Biochemist: The site on this Pseudomonadota gluconokinase features a helix-borne isoleucine, with a nanobody set against it. Here are the sequences, numbered sequentially rather than by an antibody scheme.

Target: MAKALQLIVMGVSGCGKSTVAEALAKHFGYPYLEGDSYHSIANIDKMRRGQPLNDDDRQGWLETLNSLLKKQTGGVVLSCSALKPLYRTILCDGISNPVFVYLKGDFDTILTRLQTREGHFFQGQAMLQSQFDTLIEPTGNNVITVDIRLSISEIVTQVAKELSKR

Starting nanobody: QVQLVETGGGLVQAGGSLRLSCATSGFDLEEYASGWYRQAPGKERELVASINIIGTTEYADSVKGRFTISRDNAKNTISLEMNSLKPDDTAVYYCNIASAKRYGESNWGQGTQVTVSS

Computed backbone of the complex, before any changes:
């Protein structure tokens, strides 16, 4: 792999974005950016009240993430749900080598993981359903889809192999 | 122990200026989004200015162009410069912080009163 890449690890809540993104960052020697860390206080306040963010709320957050990606002088791995094509377009504006790593799992698999690991959160099943309702699965040559049932090492191996073909 | 202490309020004539300061302790300020809120009598507390982890600011329409939020991580302070003050800006002003990762903590201080006379 000769080119530096901007990897965006995406998927619904509970699919393992942070774990996979950290492992990919380690594998490639890239910095890791946790996308949820960059929300405005207004967005955090809204989410604390149990209110979903709309597209206008996400615009500023996604623009912040885009500016962070543009500041990277080499490769980078970002975790971000990126559930709609509009969001992915904002993230990639002016980015030379964007690749989405889509962590695909069905509702029941992810719900089971959330219930096992986190216990009873107020936003468990209803929040997951909202994310699946919002998700428009990414397609195209810049998307690597991986099955979340694979181990972390299997996912990293598959992503690295797919990237070597490009 | 997380603490937020607001200072700098007072009585000011319309058109005047004030600078509020928020002293923070007990946490690493640079890991949090920060904001200034205000609450007038009989109204809900509202966010008037915010600054995210990387320094991007946002303002309520009512204060745009008149208020400036800033943050000094080395001094653990969050500041609000208020210019061209109007009677409608009269309220108790509060600072606060938030993080998506540390959901649920709210550490409201006593606030600082700003009174703008006509």
């Amino acid at each position: 792999m000769a080119k530096a890449l901007q990897l965006i690890v995406m998927g619904v809540s509970g699919c393992g974005k942070s774990t996979v993104a950290e492992a990919l960052a380690k594998h490639f020697g890239y910095p890791y950016l946790e996308g949820d860390s960059y929300h405005s206080i207004a967005n955090i306040d809204k989410m604390r009240r149990g209110q979903p963010l709309n597209d206008d709320d996400r615009q500023g957050w996604l623009e912040t993430l885009n500016s962070l990606l543009k500041k990277q002088t080499g490769g980078v791995v970002l975790s971000c749900s990126a559930l709609k094509p509009l969001y992915r377009t904002i993230l990639c504006d002016g980015i030379s080598n964007p690749v989405f790593v889509y962590l695909k799992g069905d509702f029941d698999t992810i719900l089971t993981r959330l219930q096992t690991r986190e216990g009873h959160f107020f936003q468990g099943q209803a929040m997951l359903q909202s994310q699946f309702d919002t998700l428009i699965e990414p397609t195209g040559n810049n998307v690597i889809t991986v099955d979340i049932r694979l181990s972390i090492s299997e996912i990293v191996t598959q992503v690295a192999k797919e990237l070597s073909k490009r | 122990q997380v603490q937020l202490v607001e200072t700098g309020g007072g009585l000011v004539q319309a058109g005047g200026s004030l600078r509020l300061s928020c002293a923070t302790s007990g946490f690493d300020l640079e890991e949090y989004a920060s904001g200034w809120y205000r609450q007038a009598p009989g109204k809900e507390r509202e966010l008037v200015a915010s600054i995210n982890i990387i320094g991007t600011t946002e303002y309520a329409d009512s204060v745009k162009g008149r208020f400036t939020i800033s943050r000094d991580n080395a001094k653990n302070t969050i500041s609000l410069e208020m210019n061209s003050l109007k009677p409608d800006d009269t309220a108790v002003y509060y600072c606060n912080i938030a993080s998506a990762k540390r959901y649920g903590e709210s550490n409201w201080g006593q606030g600082t009163q700003v009174t703008v006379s006509s």

Structural biologist: That is target I41, surrounded by binder A33, Y37, L47, S50 and A98. Nothing here is made or assayed; structures and binding effects alike are predictions. Each round alters the incumbent, the best binder so far.

Biochemist: Take G35→Y, T56→L and Y103→S. The old residues only graze target I41, T64 and R48, respectively. Worth it?

Structural biologist: Probably not; binding is predicted to fall sharply. No reliable placement emerges. Tyrosine may need more room than the glycine leaves.

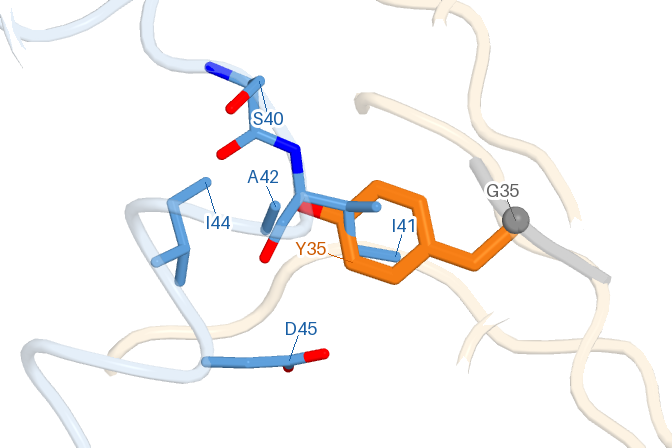
G35→Y, overlaid on the earlier pose near target I41 and D45, with the old side chain gray, the new orange and the target blue. Throughout, dashed lines are the polar contacts of just the one model drawn; the text follows the consensus of the predictions, so the two can differ.

Biochemist: Would I regret ordering I97→V, Y103→N and G104→S? All three brush target R48, and I97 also I41.

Structural biologist: No, predicted binding improves, making this the incumbent. Binder S104 and S99 gain backbone hydrogen bonds to target R48, and binder A100 meets target I44, while binder N103 has no steady partner and S50 loosens from target I41. CDR3 may settle better, though no single substitution can be credited.

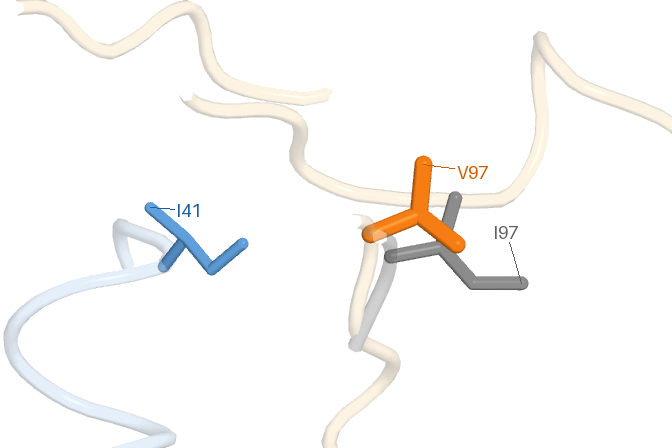
I97→V beside target I41.

Biochemist: Now S50→L, A98→M and R102→K. S50 skims target I41, A98 rests against I41 and I44, and R102 has a backbone hydrogen bond with R48. Positive, negative or null?

Structural biologist: Strongly negative in the prediction, with no dependable pose. Two larger side chains may crowd target I41.

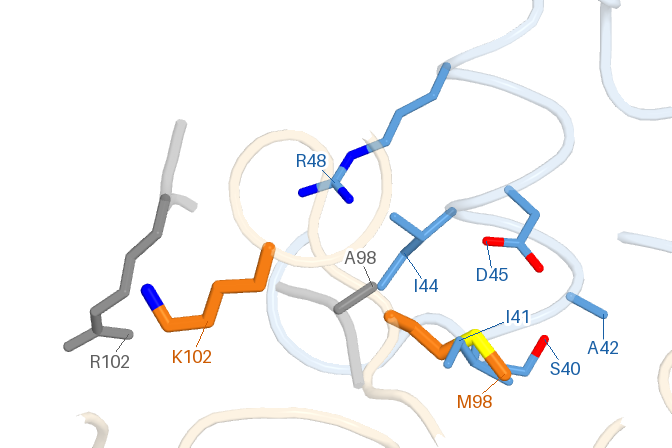
A98→M and R102→K, overlaid on the earlier pose near target I41, I44 and R48.

Biochemist: Tighter or looser with S34→N, I53→L, I54→F and S99→T? S34 grazes target I41, I53 contacts S37 and Y38, I54 contacts Y38, T64 and L68, and S99 has that R48 bond.

Structural biologist: Much looser, as modelled, and the placement is uncertain. Reshaping both CDR2 isoleucines might spoil the fit around target Y38.

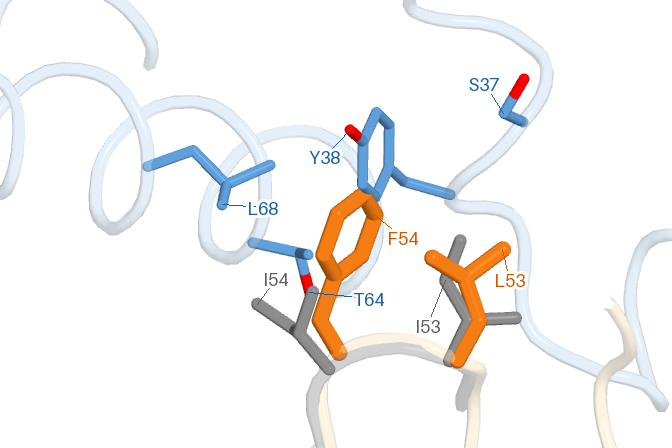
I54→F and I53→L, overlaid on the earlier pose near target S37, Y38, T64 and L68.

Biochemist: Worse or better with G35→A, I53→G and A98→K? G35 is just within reach of target I41, I53 lies against S37 and Y38, and A98 against I41 and I44.

Structural biologist: Predicted to be far worse, without a trustworthy pose. Lysine probably forces charge onto a greasy patch, while glycine gives up the side chain at 53.

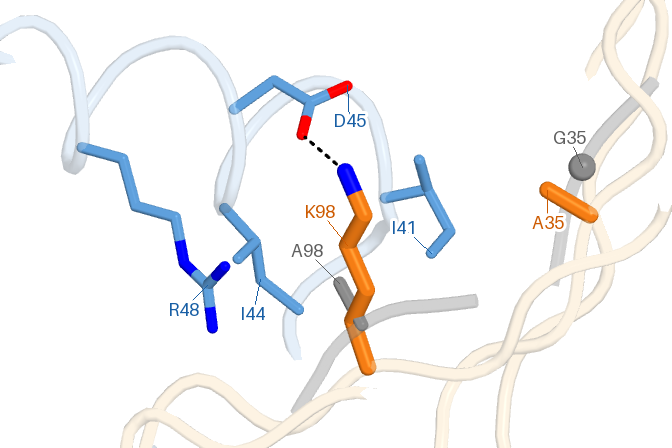
A98→K and G35→A near target I41 and I44.

Biochemist: Are S34→N and I54→H worth it? S34 brushes target I41; I54 nestles among Y38, T64 and L68.

Structural biologist: Probably not; a large loss is predicted. Binder N34 still brushes target I41, and binder H54 keeps target Y38 and L68 but loses T64. A flat, polar ring may suit that largely hydrophobic surface poorly.

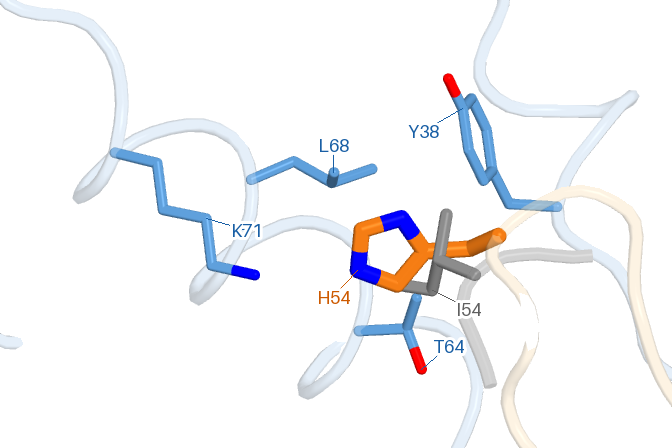
I54→H beside target Y38, T64 and L68.

Biochemist: Would I regret G35→S, I53→L and A98→Y? G35 skims target I41, I53 meets S37 and Y38, and A98 meets I41 and I44.

Structural biologist: Probably; predicted binding drops steeply, and no convincing arrangement appears. Again, position 98 may lack room for a large residue.

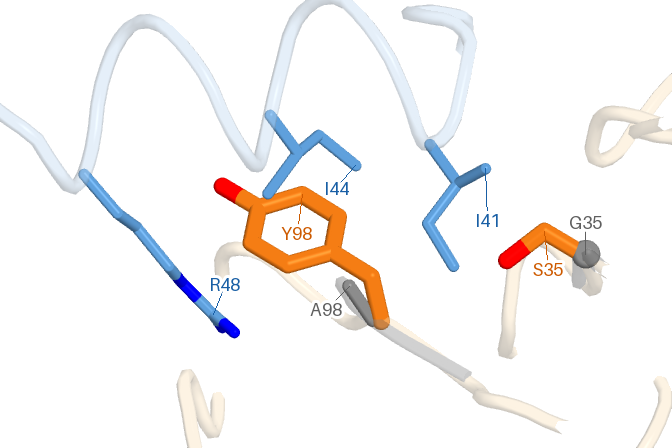
A98→Y and G35→S, overlaid on the earlier pose near target I41 and I44.

Biochemist: What is the effect of N52→I and I53→M? N52 lightly touches target Y38, H39, S40 and T64; I53 leans on S37 and Y38.

Structural biologist: Computed to be strongly negative. Both keep their partners; binder S50 regains target I41, while binder A100 loses target I44. Those shifts hardly explain so large a drop.

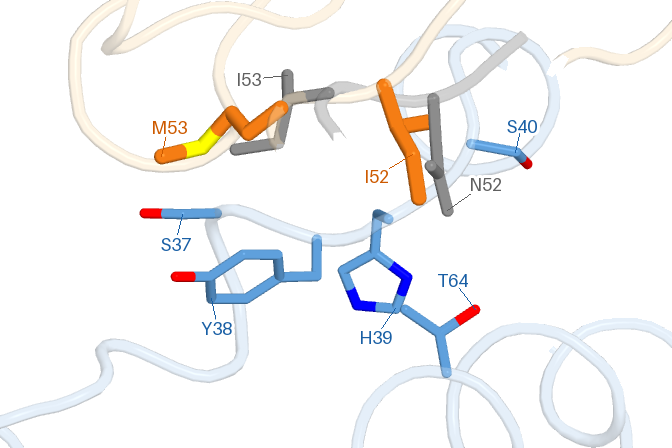
N52→I and I53→M near target S37, Y38, S40 and T64.

Biochemist: Tighter or looser with A33→G, I54→R, N96→I and A100→E? A33 sits against target I41, N96 grazes it, I54 contacts Y38, T64 and L68, and A100 contacts I44.

Structural biologist: Far looser in the prediction, with no reliable pose. Two hydrophobic contacts turn charged and a methyl beside target I41 disappears; any of these could be costly.

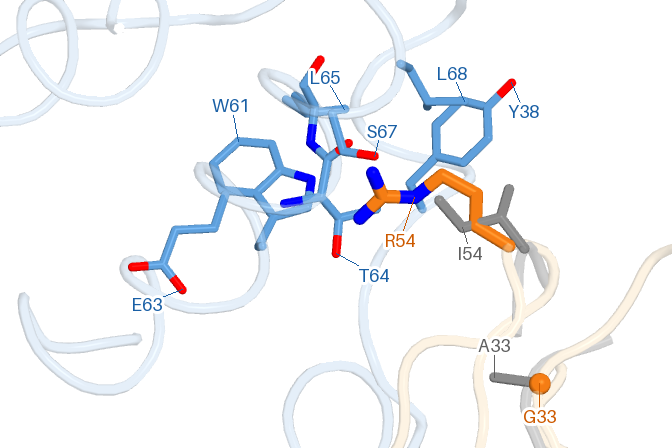
I54→R and A33→G, overlaid on the earlier pose near target Y38, T64 and L68.

Biochemist: Worse or better with A33→Q, S34→V and A100→H? A33 presses on target I41, S34 brushes it, and A100 meets I44.

Structural biologist: Predicted to be worse. Binder Q33 hydrogen-bonds to the backbone of target S37 and H39 and contacts H39, S40 and I41; binder V34 stays marginal. Binder H100 trades target I44 for D36 and S37, and binder I53 loses target S37. The new bonds apparently fail to repay the displaced packing.

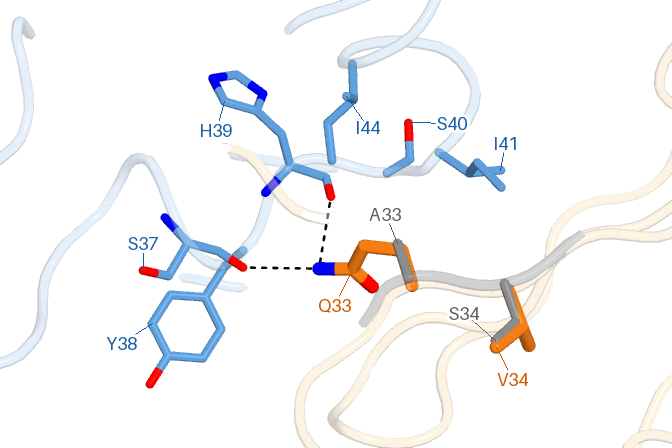
A33→Q and S34→V near target S37, H39 and I41.

Biochemist: Are E58→K and S99→R worth it? E58 skims target S40 and G60; S99 has the backbone bond with R48.

Structural biologist: Not for binding; little change is expected, so the incumbent stays. Binder K58 has no steady partner, and R99 keeps the bond to target R48 while binder R102 loses its own. Neither side chain seems to matter much here.

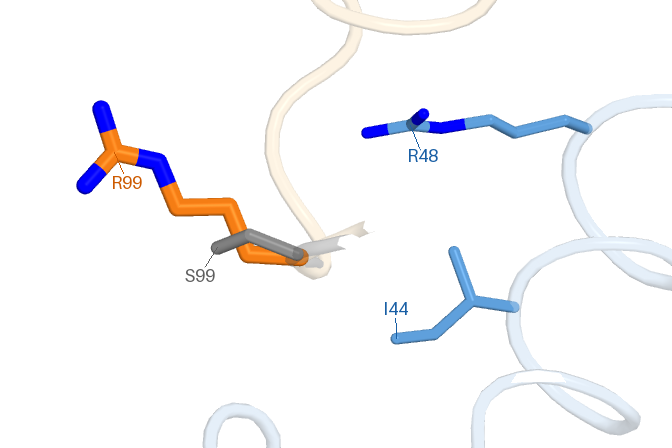
S99→R near target I44 and R48.

Biochemist: Would I regret N52→H, I53→Y and N96→Y? N52 grazes target Y38 through S40 and T64, I53 contacts S37 and Y38, and N96 grazes I41.

Structural biologist: Probably; modelled binding is much weaker, with no settled placement. Three new rings may be too bulky.

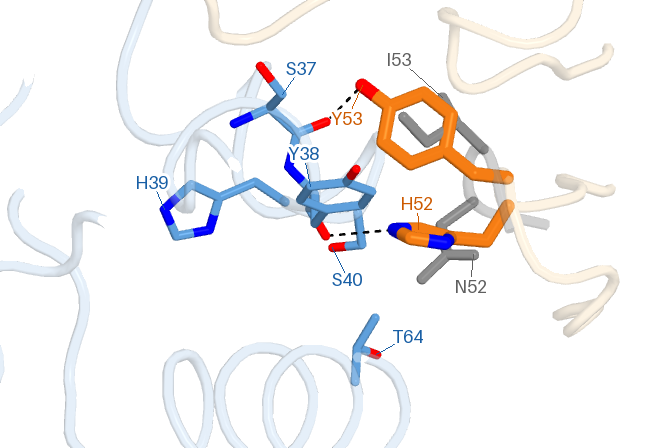
N52→H and I53→Y near target S37, Y38 and T64.

Biochemist: Positive, negative or null for N52→T, E58→N and V97→Y? Existing contacts are all faint: N52 with target Y38 through S40 and T64, E58 with S40 and G60, V97 with I41.

Structural biologist: Strongly negative, by prediction, and the pose is uncertain. The contacts don't explain it; these residues might support loop shape.

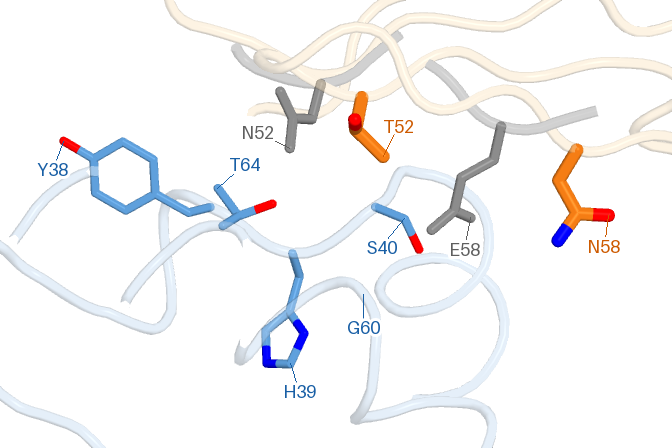
N52→T and E58→N near target Y38, S40, G60 and T64.

Biochemist: Tighter or looser with S50→E, I54→L and T56→D? S50 brushes target I41, I54 contacts Y38, T64 and L68, and T56 brushes T64.

Structural biologist: Predicted looser. Binder L54 and D56 keep the same partners, while E50 meets target S40 and I41 and hydrogen-bonds to the backbone of I41 and A42. Burying a carboxylate may cost more than those bonds return.

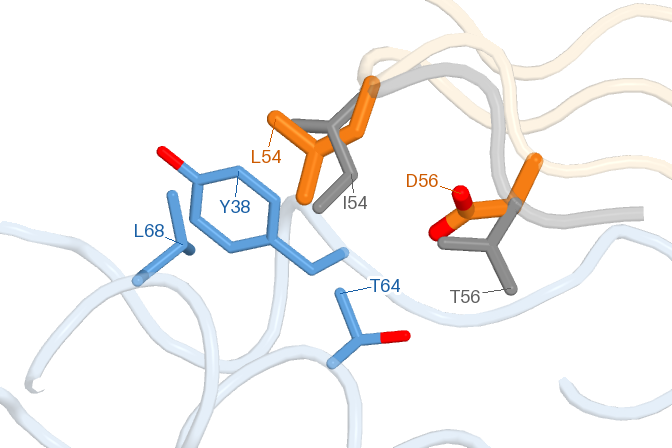
I54→L and T56→D beside target Y38, T64 and L68.

Biochemist: Worse or better with N52→V, I53→S, A100→L and R102→S? N52 skims target Y38 through S40 and T64, I53 meets S37 and Y38, A100 meets I44, and R102 has its backbone bond with R48.

Structural biologist: Far worse, as computed. Binder V52 rests on target S40, L100 reaches target D36, I44 and M47, and S102 keeps the bond. But binder S53 loses target S37 and scarcely reaches Y38, which, with the loss of binder N52, may outweigh the gains.

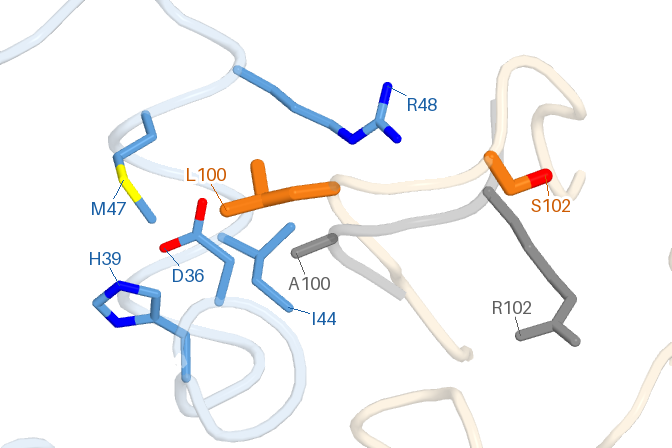
A100→L and R102→S near target D36, I44, M47 and R48.

Biochemist: Are S34→L, G35→Y and A98→K worth it? S34 and G35 graze target I41; A98 lies against I41 and I44.

Structural biologist: Probably not; a steep fall is predicted, with no credible pose. All three add bulk around target I41, where space seems scarce.

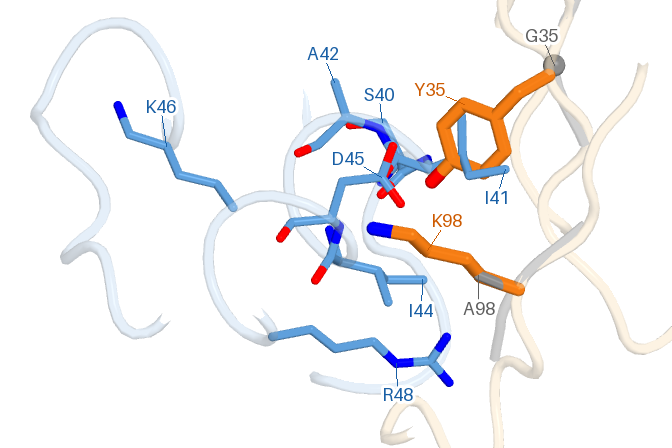
A98→K and G35→Y, overlaid on the earlier pose near target I41, I44 and D45.

Biochemist: Would I regret S34→A and A100→M? S34 brushes target I41, and A100 contacts I44.

Structural biologist: No, predicted binding improves, and this becomes the incumbent. Binder A34 remains marginal, while M100 spans target D36, I44 and M47. A flexible hydrophobic chain plausibly fills that patch, though A34 may contribute. Leucine reached the same residues, so its round may have suffered from the accompanying substitutions.

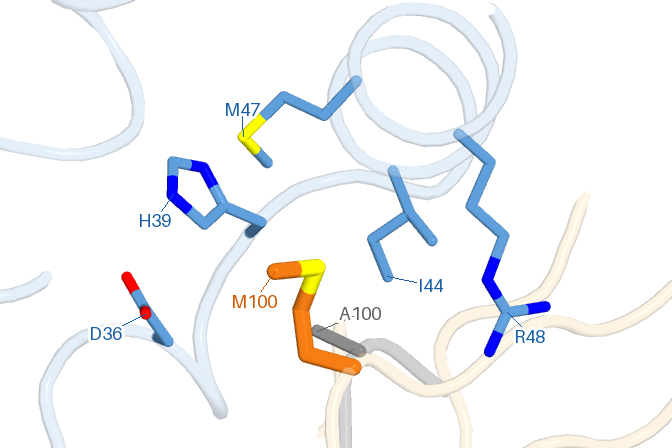
A100→M beside target D36, I44 and M47.

Biochemist: What is the effect of I53→R, S99→N, K101→R and S104→Y? I53 contacts target S37 and Y38, K101 contacts E34, and S99 and S104 have backbone bonds with R48.

Structural biologist: Positive in the prediction, so all four carry forward. Binder R53 hydrogen-bonds to target S37 while retaining Y38, and binder N99 rests against target S37. Binder R101 forms a salt bridge with target E34, hydrogen-bonds to S18 and contacts D36 and S37. The target R48 bonds from binder positions 99, 102 and 104 vanish, with Y104 merely grazing it. The arginines' polar contacts probably compensate, though neither is tested alone.

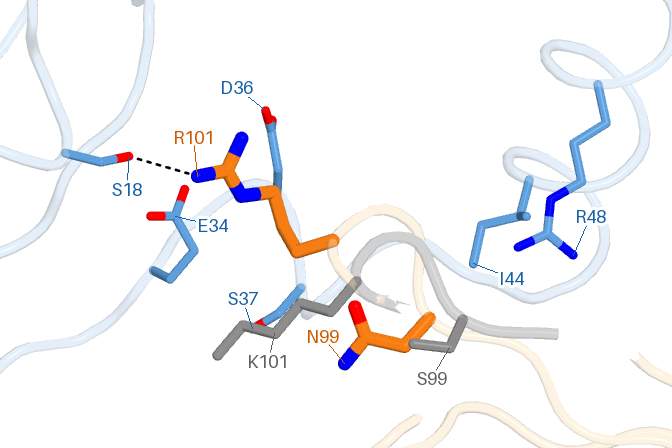
K101→R and S99→N near target S18, E34, D36 and S37.

Biochemist: Which design is best overall?

Structural biologist: That one, predicted to bind far better than the start, with a confidently modelled interface: QVQLVETGGGLVQAGGSLRLSCATSGFDLEEYAAGWYRQAPGKERELVASINRIGTTEYADSVKGRFTISRDNAKNTISLEMNSLKPDDTAVYYCNVANMRRNYESNWGQGTQVTVSS

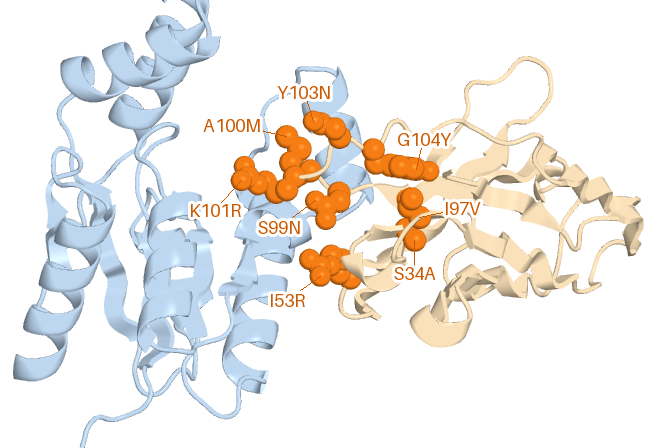
The final complex, with the target pale blue, the binder pale orange and side chains differing from the start as orange spheres.

Biochemist: So what does this target want?

Structural biologist: The predictions favor a snug hydrophobic collar around target I41: small A33 and A98 on the binder, plus framework L47 and Y37, which also hydrogen-bonds to target D45. In CDR2 they favor N52, now hydrogen-bonded to target T64; arginine at 53, long enough to lie along target Y38 and bond to S37; and isoleucine at 54 against target Y38, T64 and L68. In CDR3 they favor N99 beside target S37, methionine at 100 over target I44 and M47, and arginine at 101 reaching target E34 and S18. Bonds to target R48 appear dispensable.

They disfavor enlarging binder G35 or A98, putting bulk or charge at 50, and replacing N52 or I54. Because substitutions always come in groups, each of these preferences is an inference.